# Substitutions in a minibinder against dynein light chain

The target was dynein light chain from flowering plants (Mesangiospermae).

Target sequence: MERQRSDNGRRNRQPKAKDSSQCRLQRASSLPPIARAPPPPPNELKLAAIAISLNVRLRSADMPLTMQERAIRRARALVDANQDKNKRPNPTQLAMCLKKEFDALYGPAWHCIVGKSFGSFVTHASGGFLYFSVDKLCFLLFKTEVQPVVKPPTSLRLKINNA

Starting binder sequence: QKRLGKTLDDPENLAYYERRMIDLVEEVGKDAKIKKVTAKAYVNSNGQLVVTVTVETEDGDVYITQVIFNYNPEEDDQ

Predicted starting complex, target first:
Amino acid sequence: MERQRSDNGRRNRQPKAKDSSQCRLQRASSLPPIARAPPPPPNELKLAAIAISLNVRLRSADMPLTMQERAIRRARALVDANQDKNKRPNPTQLAMCLKKEFDALYGPAWHCIVGKSFGSFVTHASGGFLYFSVDKLCFLLFKTEVQPVVKPPTSLRLKINNA
Amino acid sequence: QKRLGKTLDDPENLAYYERRMIDLVEEVGKDAKIKKVTAKAYVNSNGQLVVTVTVETEDGDVYITQVIFNYNPEEDDQ
Repeated sequence: MERQRSDNGRRNRQPKAKDSSQCRLQRASSLPPIARAPPPPPNELKLAAIAISLNVRLRSADMPLTMQERAIRRARALVDANQDKNKRPNPTQLAMCLKKEFDALYGPAWHCIVGKSFGSFVTHASGGFLYFSVDKLCFLLFKTEVQPVVKPPTSLRLKINNA
Repeated sequence: QKRLGKTLDDPENLAYYERRMIDLVEEVGKDAKIKKVTAKAYVNSNGQLVVTVTVETEDGDVYITQVIFNYNPEEDDQ
């Protein structure tokens, strides 16, 4: 998924809720057959195996493989913990937990959307995008750059609460 | 055995990735409730390796998933 960095390291990416078979059958745009197709990198094979063992589908990514592994393992664990308590997964709580863990591990600002079906289109920081499913539940996890607005007051005498 | 045949879609190369994928899933899933793993590989029209993996759990669930390995990005370069 890491093709080429765009300017400023930002990418516009729309996660697709389409059938995965359509994504698997993308037609090459009239290119000639590539000479020997290179073998997949070993780490990519292992990540795929991990996802498969967790019943996770990696649908789209711009993210280091180790971060992808952490995301899918955490999402699997969160989903399983709710099932063990004989409760339905709460998508908002799943999203909150995953977002908070990623903020803690990798710095803000992460965002997470969880649901069975949704349309979305987001702009994300380079290396900060993962769209995946755990069972039937879709997770959209992405990072934006946080710029603190650290601006001294404009020297306005708007200290209105001098009370 | 020479897995470096002529192309990725050579049957021996495909069988290698089927076996490799099964072994990896069994290895990383040792602590999971995985009972049986099978895999089938082919090369799609974009020249990408596609592996369809079927996992049966000890609970009797069967999961089928497909993984597409996109290692040829030339067509997506600007």

Every structure and binding outcome here came from a computed prediction of the interface, not from measurement.

## Round 1: Lys6 to Val, Thr65 to Val

Changing binder Lys6 and Thr65 both to Val had a strongly negative predicted effect, and the starting design remained the parent sequence. Lys6, in a loop, had no lasting contact with the target, while Thr65, on the third strand, rested against target Ile52. Valine is about the size of threonine but lacks its hydroxyl. The variant could not be placed reliably on the target, so neither substitution could be singled out.

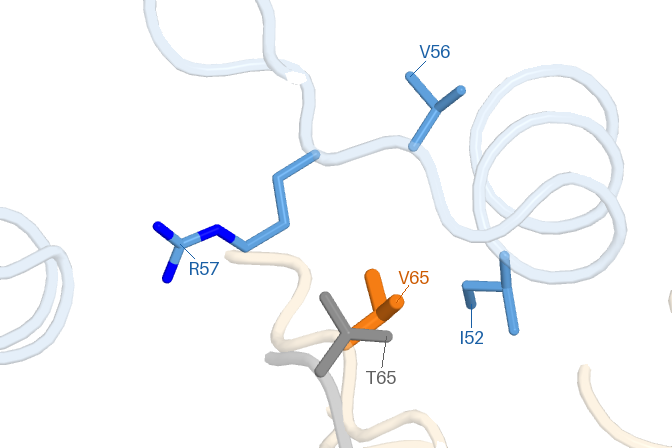
Thr65 to Val, overlaid on the parent pose near target Ile52, Val56 and Arg57, with the old side chain gray, the new one orange and target residues blue. In every panel, a dashed line is a polar contact in that particular model; the discussion ignores those that don't recur across predictions.

## Round 2: Lys6 to Gln

Binder Lys6 to Gln left predicted binding about the same and was not kept. The binder shifted, but neither side chain held a contact with the target. The positive charge at this loop position therefore seemed dispensable.

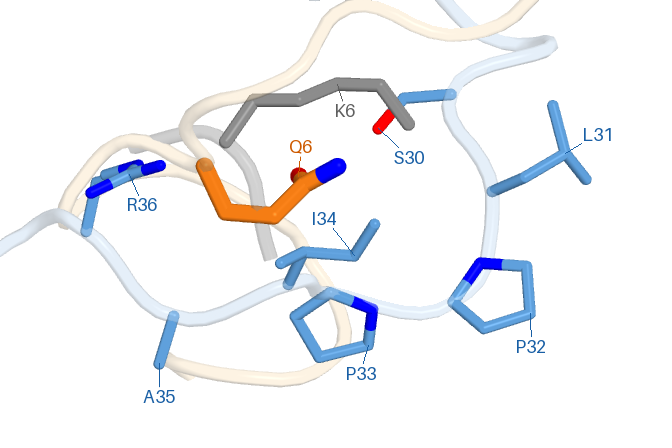
Lys6 to Gln beside target Ser30 through Arg36, with the parent overlaid on the new pose.

## Round 3: Leu24 to Ile, Tyr63 to Phe

With Leu24 changed to Ile and Tyr63 to Phe, the binder was far less likely to bind, by the model, and both were dropped. Leu24, on the first helix, had lain against target Leu45, and Tyr63, on the third strand, against target Asn55. No dependable pose emerged afterward. Branching nearer the helix backbone may have spoiled the fit, or the hydroxyl may have mattered beside a polar asparagine; the pair did not separate these possibilities.

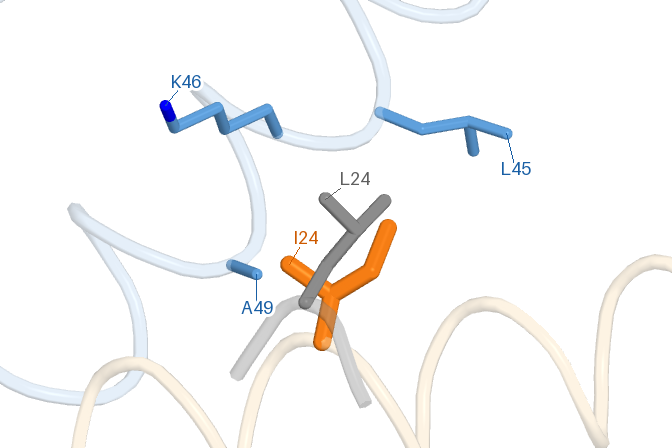
Leu24 to Ile, with target Leu45, Lys46 and Ala49.

## Round 4: Val25 to Ala, Ser45 to Thr

The predicted effect of binder Val25 to Ala with Ser45 to Thr was strongly negative, so the parent sequence stood. Val25, on the first helix, had covered target Ala49 and Ile52, whereas the loop residue Ser45 had no regular partner. The variant's placement was uncertain. Losing two methyl groups from a hydrophobic contact was a plausible cause, although that substitution was not tested alone.

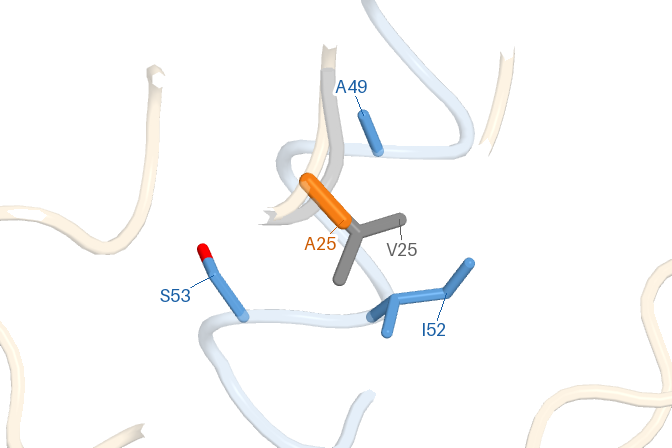
Val25 to Ala, with target Ala49, Ile52 and Ser53.

## Round 5: Ile68 to Arg

Binder Ile68 to Arg was neutral in the prediction and was not carried forward. This third-strand position engaged the target neither before nor after. As the pose moved, binder Arg20 met target Leu45, but binder Tyr17 lost target Pro39, and binder Leu49 and Phe69 lost target Pro40. Side chains alternate sides along a strand, so position 68 probably faced away from the interface.

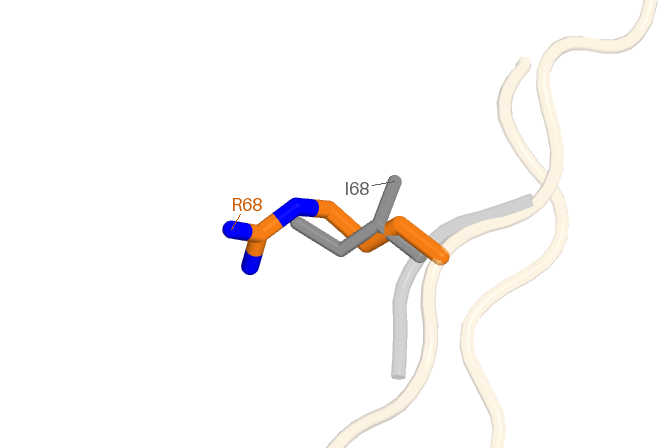
Ile68 to Arg, with the parent overlaid on the new pose and no target residue near enough to draw.

## Round 6: Ala32 to Arg

Ala32 to Arg made the binder more likely to bind, by the model, and the variant became the parent sequence. In this loop, alanine had only grazed target Ser53. In a shifted pose, arginine hydrogen-bonded to the Ser53 backbone, lay against target Leu54 and formed a salt bridge with target Asp80. It also came near the like charge of target Arg76. The contacts opened up by its length and positive tip apparently outweighed that repulsion.

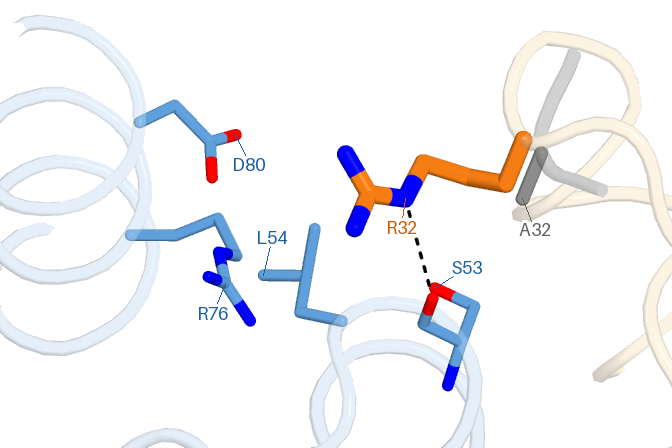
Ala32 to Arg, with target Ser53, Leu54, Arg76 and Asp80.

## Round 7: Glu75 to Asp

Changing binder Glu75 to Asp made little predicted difference, and the parent sequence was retained. Glutamate, on the second helix, had brushed target Pro38, while the shorter aspartate held no contact. The pose moved and binder Val28 gained target Lys46. The faint proline contact seemed to count for little.

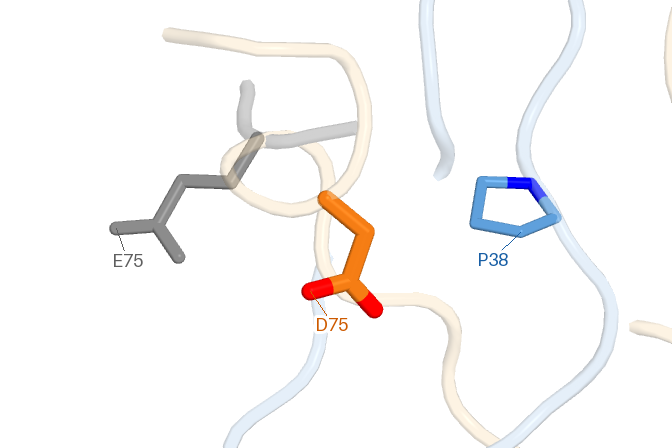
Glu75 to Asp near target Pro38, with the parent overlaid on the new pose.

## Round 8: Arg32 to Ala, Gly47 to Asp

Binder Arg32 to Ala with Gly47 to Asp had a large negative predicted effect and was discarded. In the shifted pose, alanine kept none of arginine's contacts with target Ser53, Leu54 and Asp80. Gly47, on the second strand, had skimmed target Ala35 and Ala37, and aspartate there found no stable partner. Removing the arginine probably explained part of the loss, though the aspartate may have added to it.

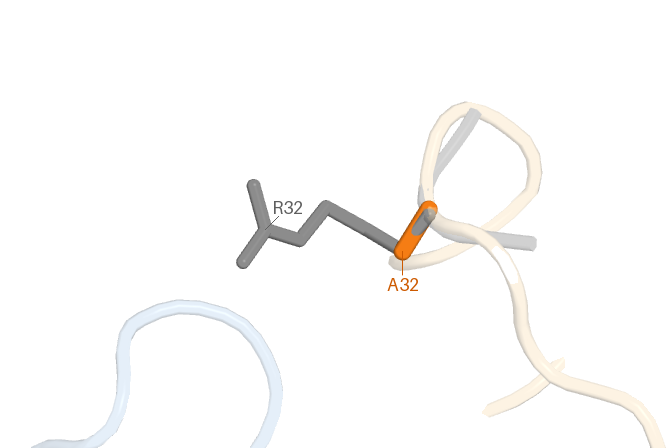
Arg32 to Ala, with the parent overlaid on the new pose and no target residue close enough to show.

## Round 9: Lys30 to Asp, Arg32 to Ala

A binder carrying Lys30 to Asp and Arg32 to Ala was much less likely to bind, by the model, and was not kept. Loop position 30 had no persistent target contact with either charge. The pose shifted, and Ala32 offered only a light touch on target Ser53 in place of the hydrogen bond, packing and salt bridge. This again pointed to the arginine, without excluding a cost from the charge reversal.

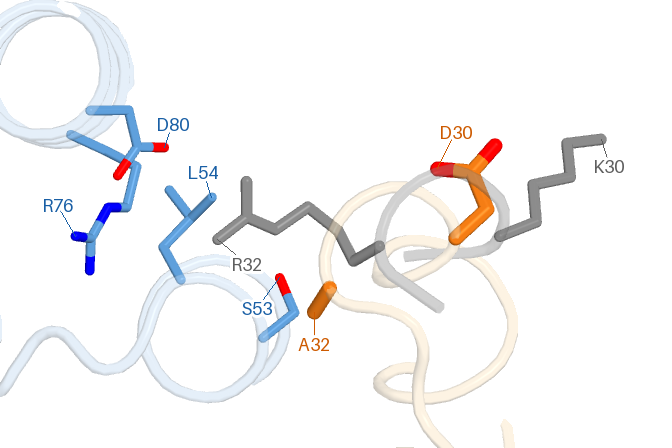
Arg32 to Ala and Lys30 to Asp, with target Ser53, Leu54, Arg76 and Asp80.

## Round 10: Val53 to Ile, Pro73 to Glu

For binder Val53 to Ile with Pro73 to Glu, the predicted effect was negative, and the parent sequence stayed. Second-strand position 53 touched target Ile52 with either side chain, and position 73, on the second helix, remained without a partner. Binder Met21 gained target Ala48 as the pose moved. The contacts did not explain the decline.

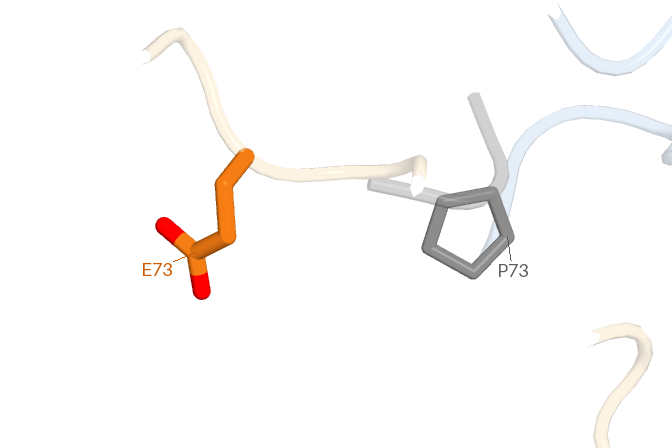
Pro73 to Glu, with the parent overlaid on the new pose and no target residue within drawing range.

## Round 11: Glu74 to Leu, Glu75 to Thr

Binder Glu74 to Leu and Glu75 to Thr left the design about as likely to bind, by the model, and neither was adopted. The slight contact of Glu75 with target Pro38 disappeared, neither new residue engaged the target, and binder Val28 picked up target Lys46 in a shifted pose. These two second-helix charges appeared unnecessary.

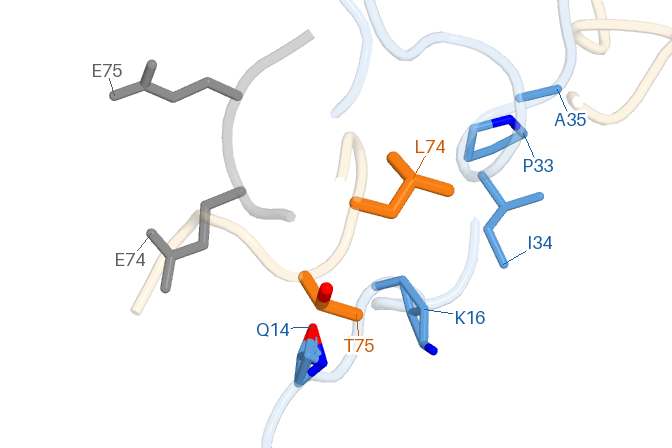
Glu74 to Leu and Glu75 to Thr near target Gln14, Lys16 and Pro33 through Ala35, with the parent overlaid on the new pose.

## Round 12: Met21 to Lys, Arg32 to Phe

Together, binder Met21 to Lys and Arg32 to Phe had a strongly negative predicted effect and were dropped. Met21, on the first helix, had sat against target Ala49, and Arg32 had reached target Ser53, Leu54 and Asp80. The model found no convincing arrangement for the variant. Lysine put a charge on a hydrophobic face, and phenylalanine could not form the salt bridge, so either might have been responsible.

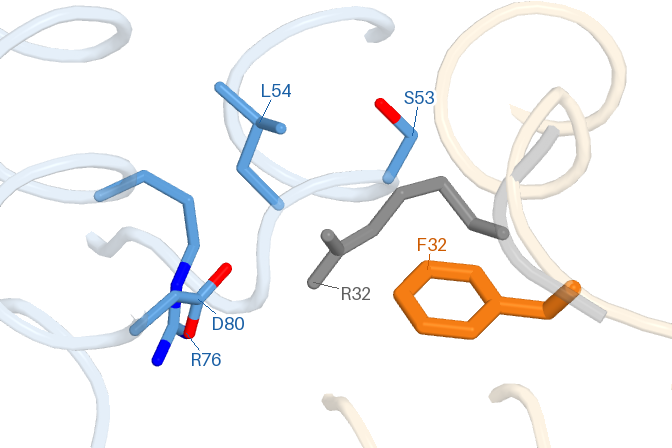
Arg32 to Phe, overlaid on the parent pose near target Ser53, Leu54, Arg76 and Asp80.

## Round 13: Lys6 to Ile, Phe69 to Ala

By the model, Lys6 to Ile with Phe69 to Ala made the binder far less likely to bind, and the parent sequence was unchanged. Phe69, on the third strand, had spanned target Pro40, Glu44, Leu45 and Ala48. The variant took a different pose, with Ala69 against target Pro42 and Glu44, and the previously unengaged position 6 against target Pro39. The aromatic ring may have anchored the earlier pose, although the new isoleucine could also have favored the move.

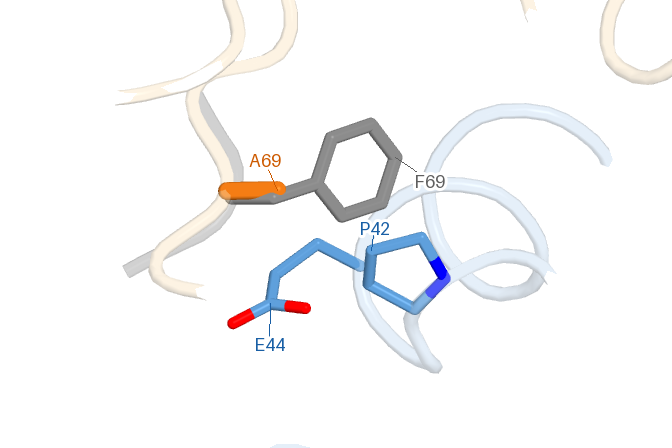
Phe69 to Ala near target Pro42 and Glu44, with the parent overlaid on the new pose.

## Round 14: Gln48 to Asn, Thr65 to Gln

Binder Gln48 to Asn with Thr65 to Gln had a positive predicted effect, and both joined Arg32 in the parent sequence. Position 48, on the second strand, had no lasting target contact in either form. In a shifted pose, Gln65 preserved threonine's contact with target Ile52, added packing against target Arg57 and hydrogen-bonded to the backbone of target Val56. The reach of this longer amide was the likelier explanation, but the substitution was not isolated.

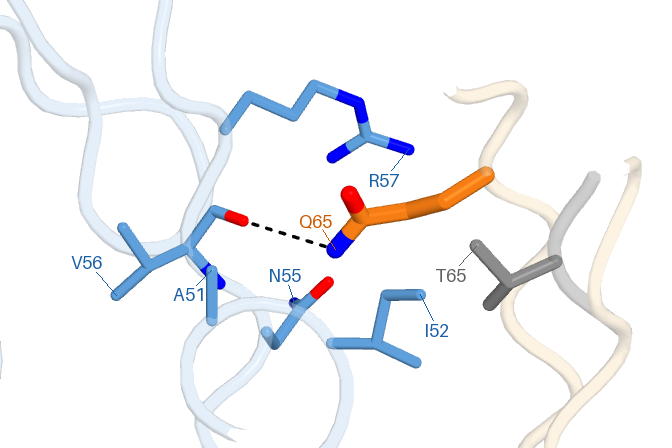
Thr65 to Gln, with target Ala51, Ile52, Asn55, Val56 and Arg57.

## Round 15: Gly29 to Asn, Asn44 to Gly

After Gly29 to Asn and Asn44 to Gly, the binder was much less likely to bind, by the model, and neither was kept. Gly29, on the first helix, had scarcely reached target Ser53, and asparagine hydrogen-bonded to it. However, the pose moved, binder Val25 lost target Ile52 and Ser53, and binder Arg32 lost target Leu54. The added bulk may have displaced useful packing. Binder position 44 stayed off the interface, but glycine there could have loosened the first strand.

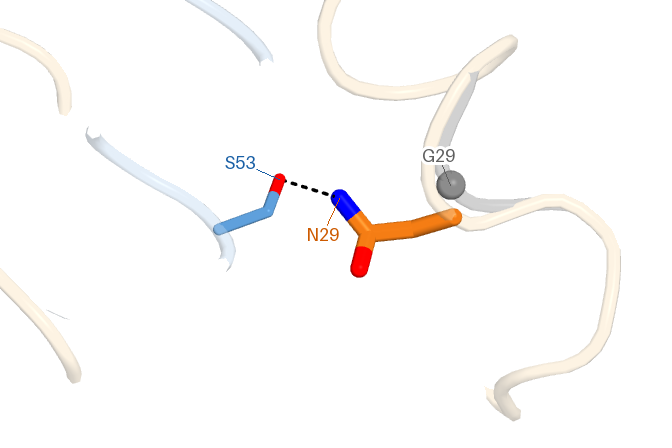
Gly29 to Asn near target Ser53, with the parent overlaid on the new pose.

## Round 16: Tyr63 to Arg

The predicted effect of binder Tyr63 to Arg was positive, and it entered the parent sequence. Both side chains lay against target Asn55. As the pose shifted, binder Val25 lost target Ser53, and binder Arg32 lost its hydrogen bond to that residue's backbone. A flexible, polar side chain may have suited this site, but the contacts did not account for the gain.

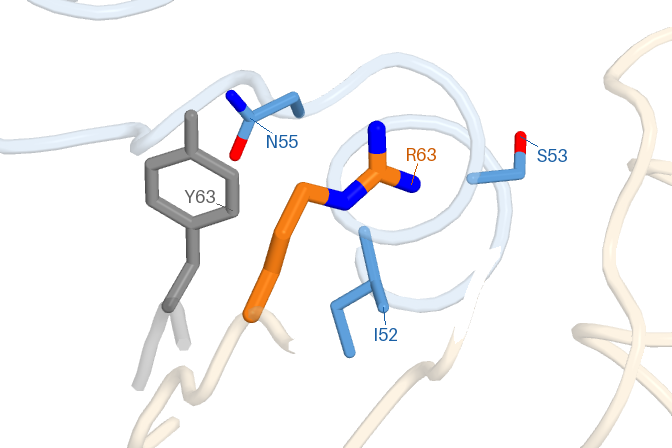
Tyr63 to Arg, with target Ile52, Ser53 and Asn55.

## Round 17: Thr7 to Ser, Asp76 to Leu

Binder Thr7 to Ser with Asp76 to Leu produced no clear predicted change and was set aside. Thr7, in a loop, had lightly touched target Ile34 and Ala35, whereas serine met target Arg36 in a shifted pose. Second-helix position 76 remained unengaged. Exchanging these peripheral contacts seemed to matter little.

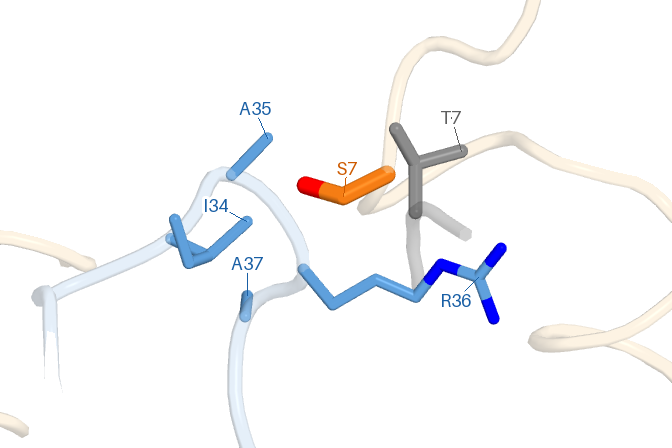
Thr7 to Ser, with target Ile34, Ala35, Arg36 and Ala37.

## Round 18: Tyr17 to Trp, Ser45 to Asn

With binder Tyr17 changed to Trp and Ser45 to Asn, predicted binding was about the same, and the parent sequence stood. On the first helix, tryptophan retained tyrosine's contacts with target Pro40 and Leu45 and added Pro39. Binder position 45, previously free, just reached target Gln26. The shifted pose also brought binder Arg20 onto target Leu45 and binder Met21 onto target Ile52. Extra contacts thus did not guarantee a better prediction.

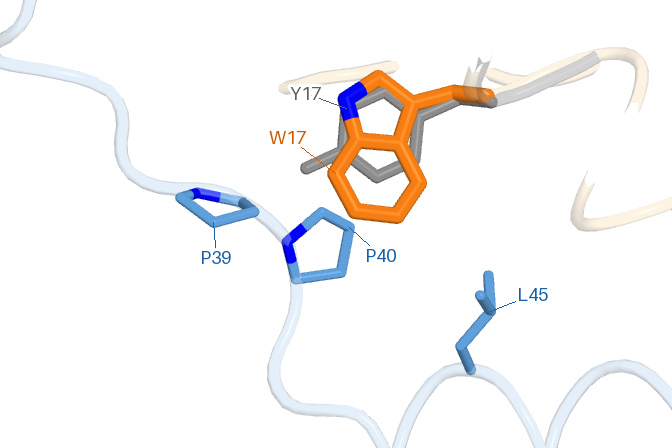
Tyr17 to Trp near target Pro39, Pro40 and Leu45, with the parent overlaid on the new pose.

## The design and its interface

The best design was the parent sequence from round 16, carrying Ala32 to Arg, Gln48 to Asn, Tyr63 to Arg and Thr65 to Gln. It was far more likely to bind than the start, by the model, and its interface was predicted with confidence.

Final binder sequence: QKRLGKTLDDPENLAYYERRMIDLVEEVGKDRKIKKVTAKAYVNSNGNLVVTVTVETEDGDVRIQQVIFNYNPEEDDQ

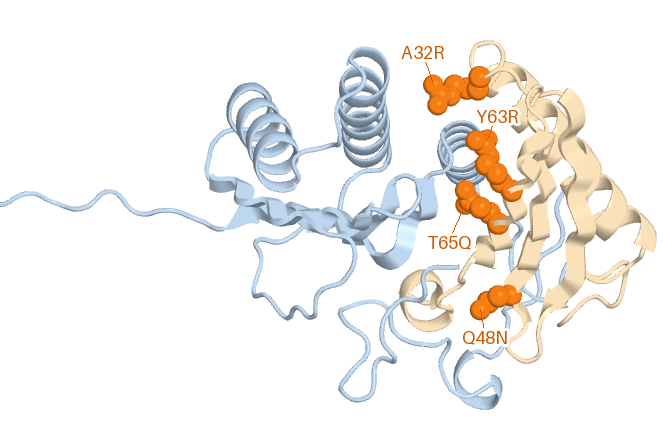
The whole final complex, with the target pale blue, the binder pale orange and side chains that differ from the start as orange spheres.

The predictions favored a hydrophobic face against the target helix running from Glu44 to Leu54. Binder Met21, Leu24, Val25 and Val28 supplied it from the first helix, and Val53, Val67 and Phe69 from the strands. Binder Tyr17, Leu49, Phe69 and Tyr71 met the adjoining proline-rich target loop, and tryptophan was also tolerated at position 17.

Beside that face, the predictions favored long polar side chains on the binder: Arg32 reaching target Asp80, Arg63 against target Asn55, and Gln65 bonding to the backbone of target Val56. Only the two arginines were shown to help individually. Substitutions at binder positions 7, 68 and 74 to 76 made little difference.

The predictions disfavored variants that removed binder Arg32, shrank Val25 or Phe69, put a charge at position 21, enlarged Gly29, or made position 6, 63 or 65 more hydrophobic. Each of those substitutions came with another, so they were best read as changes to avoid rather than as established causes.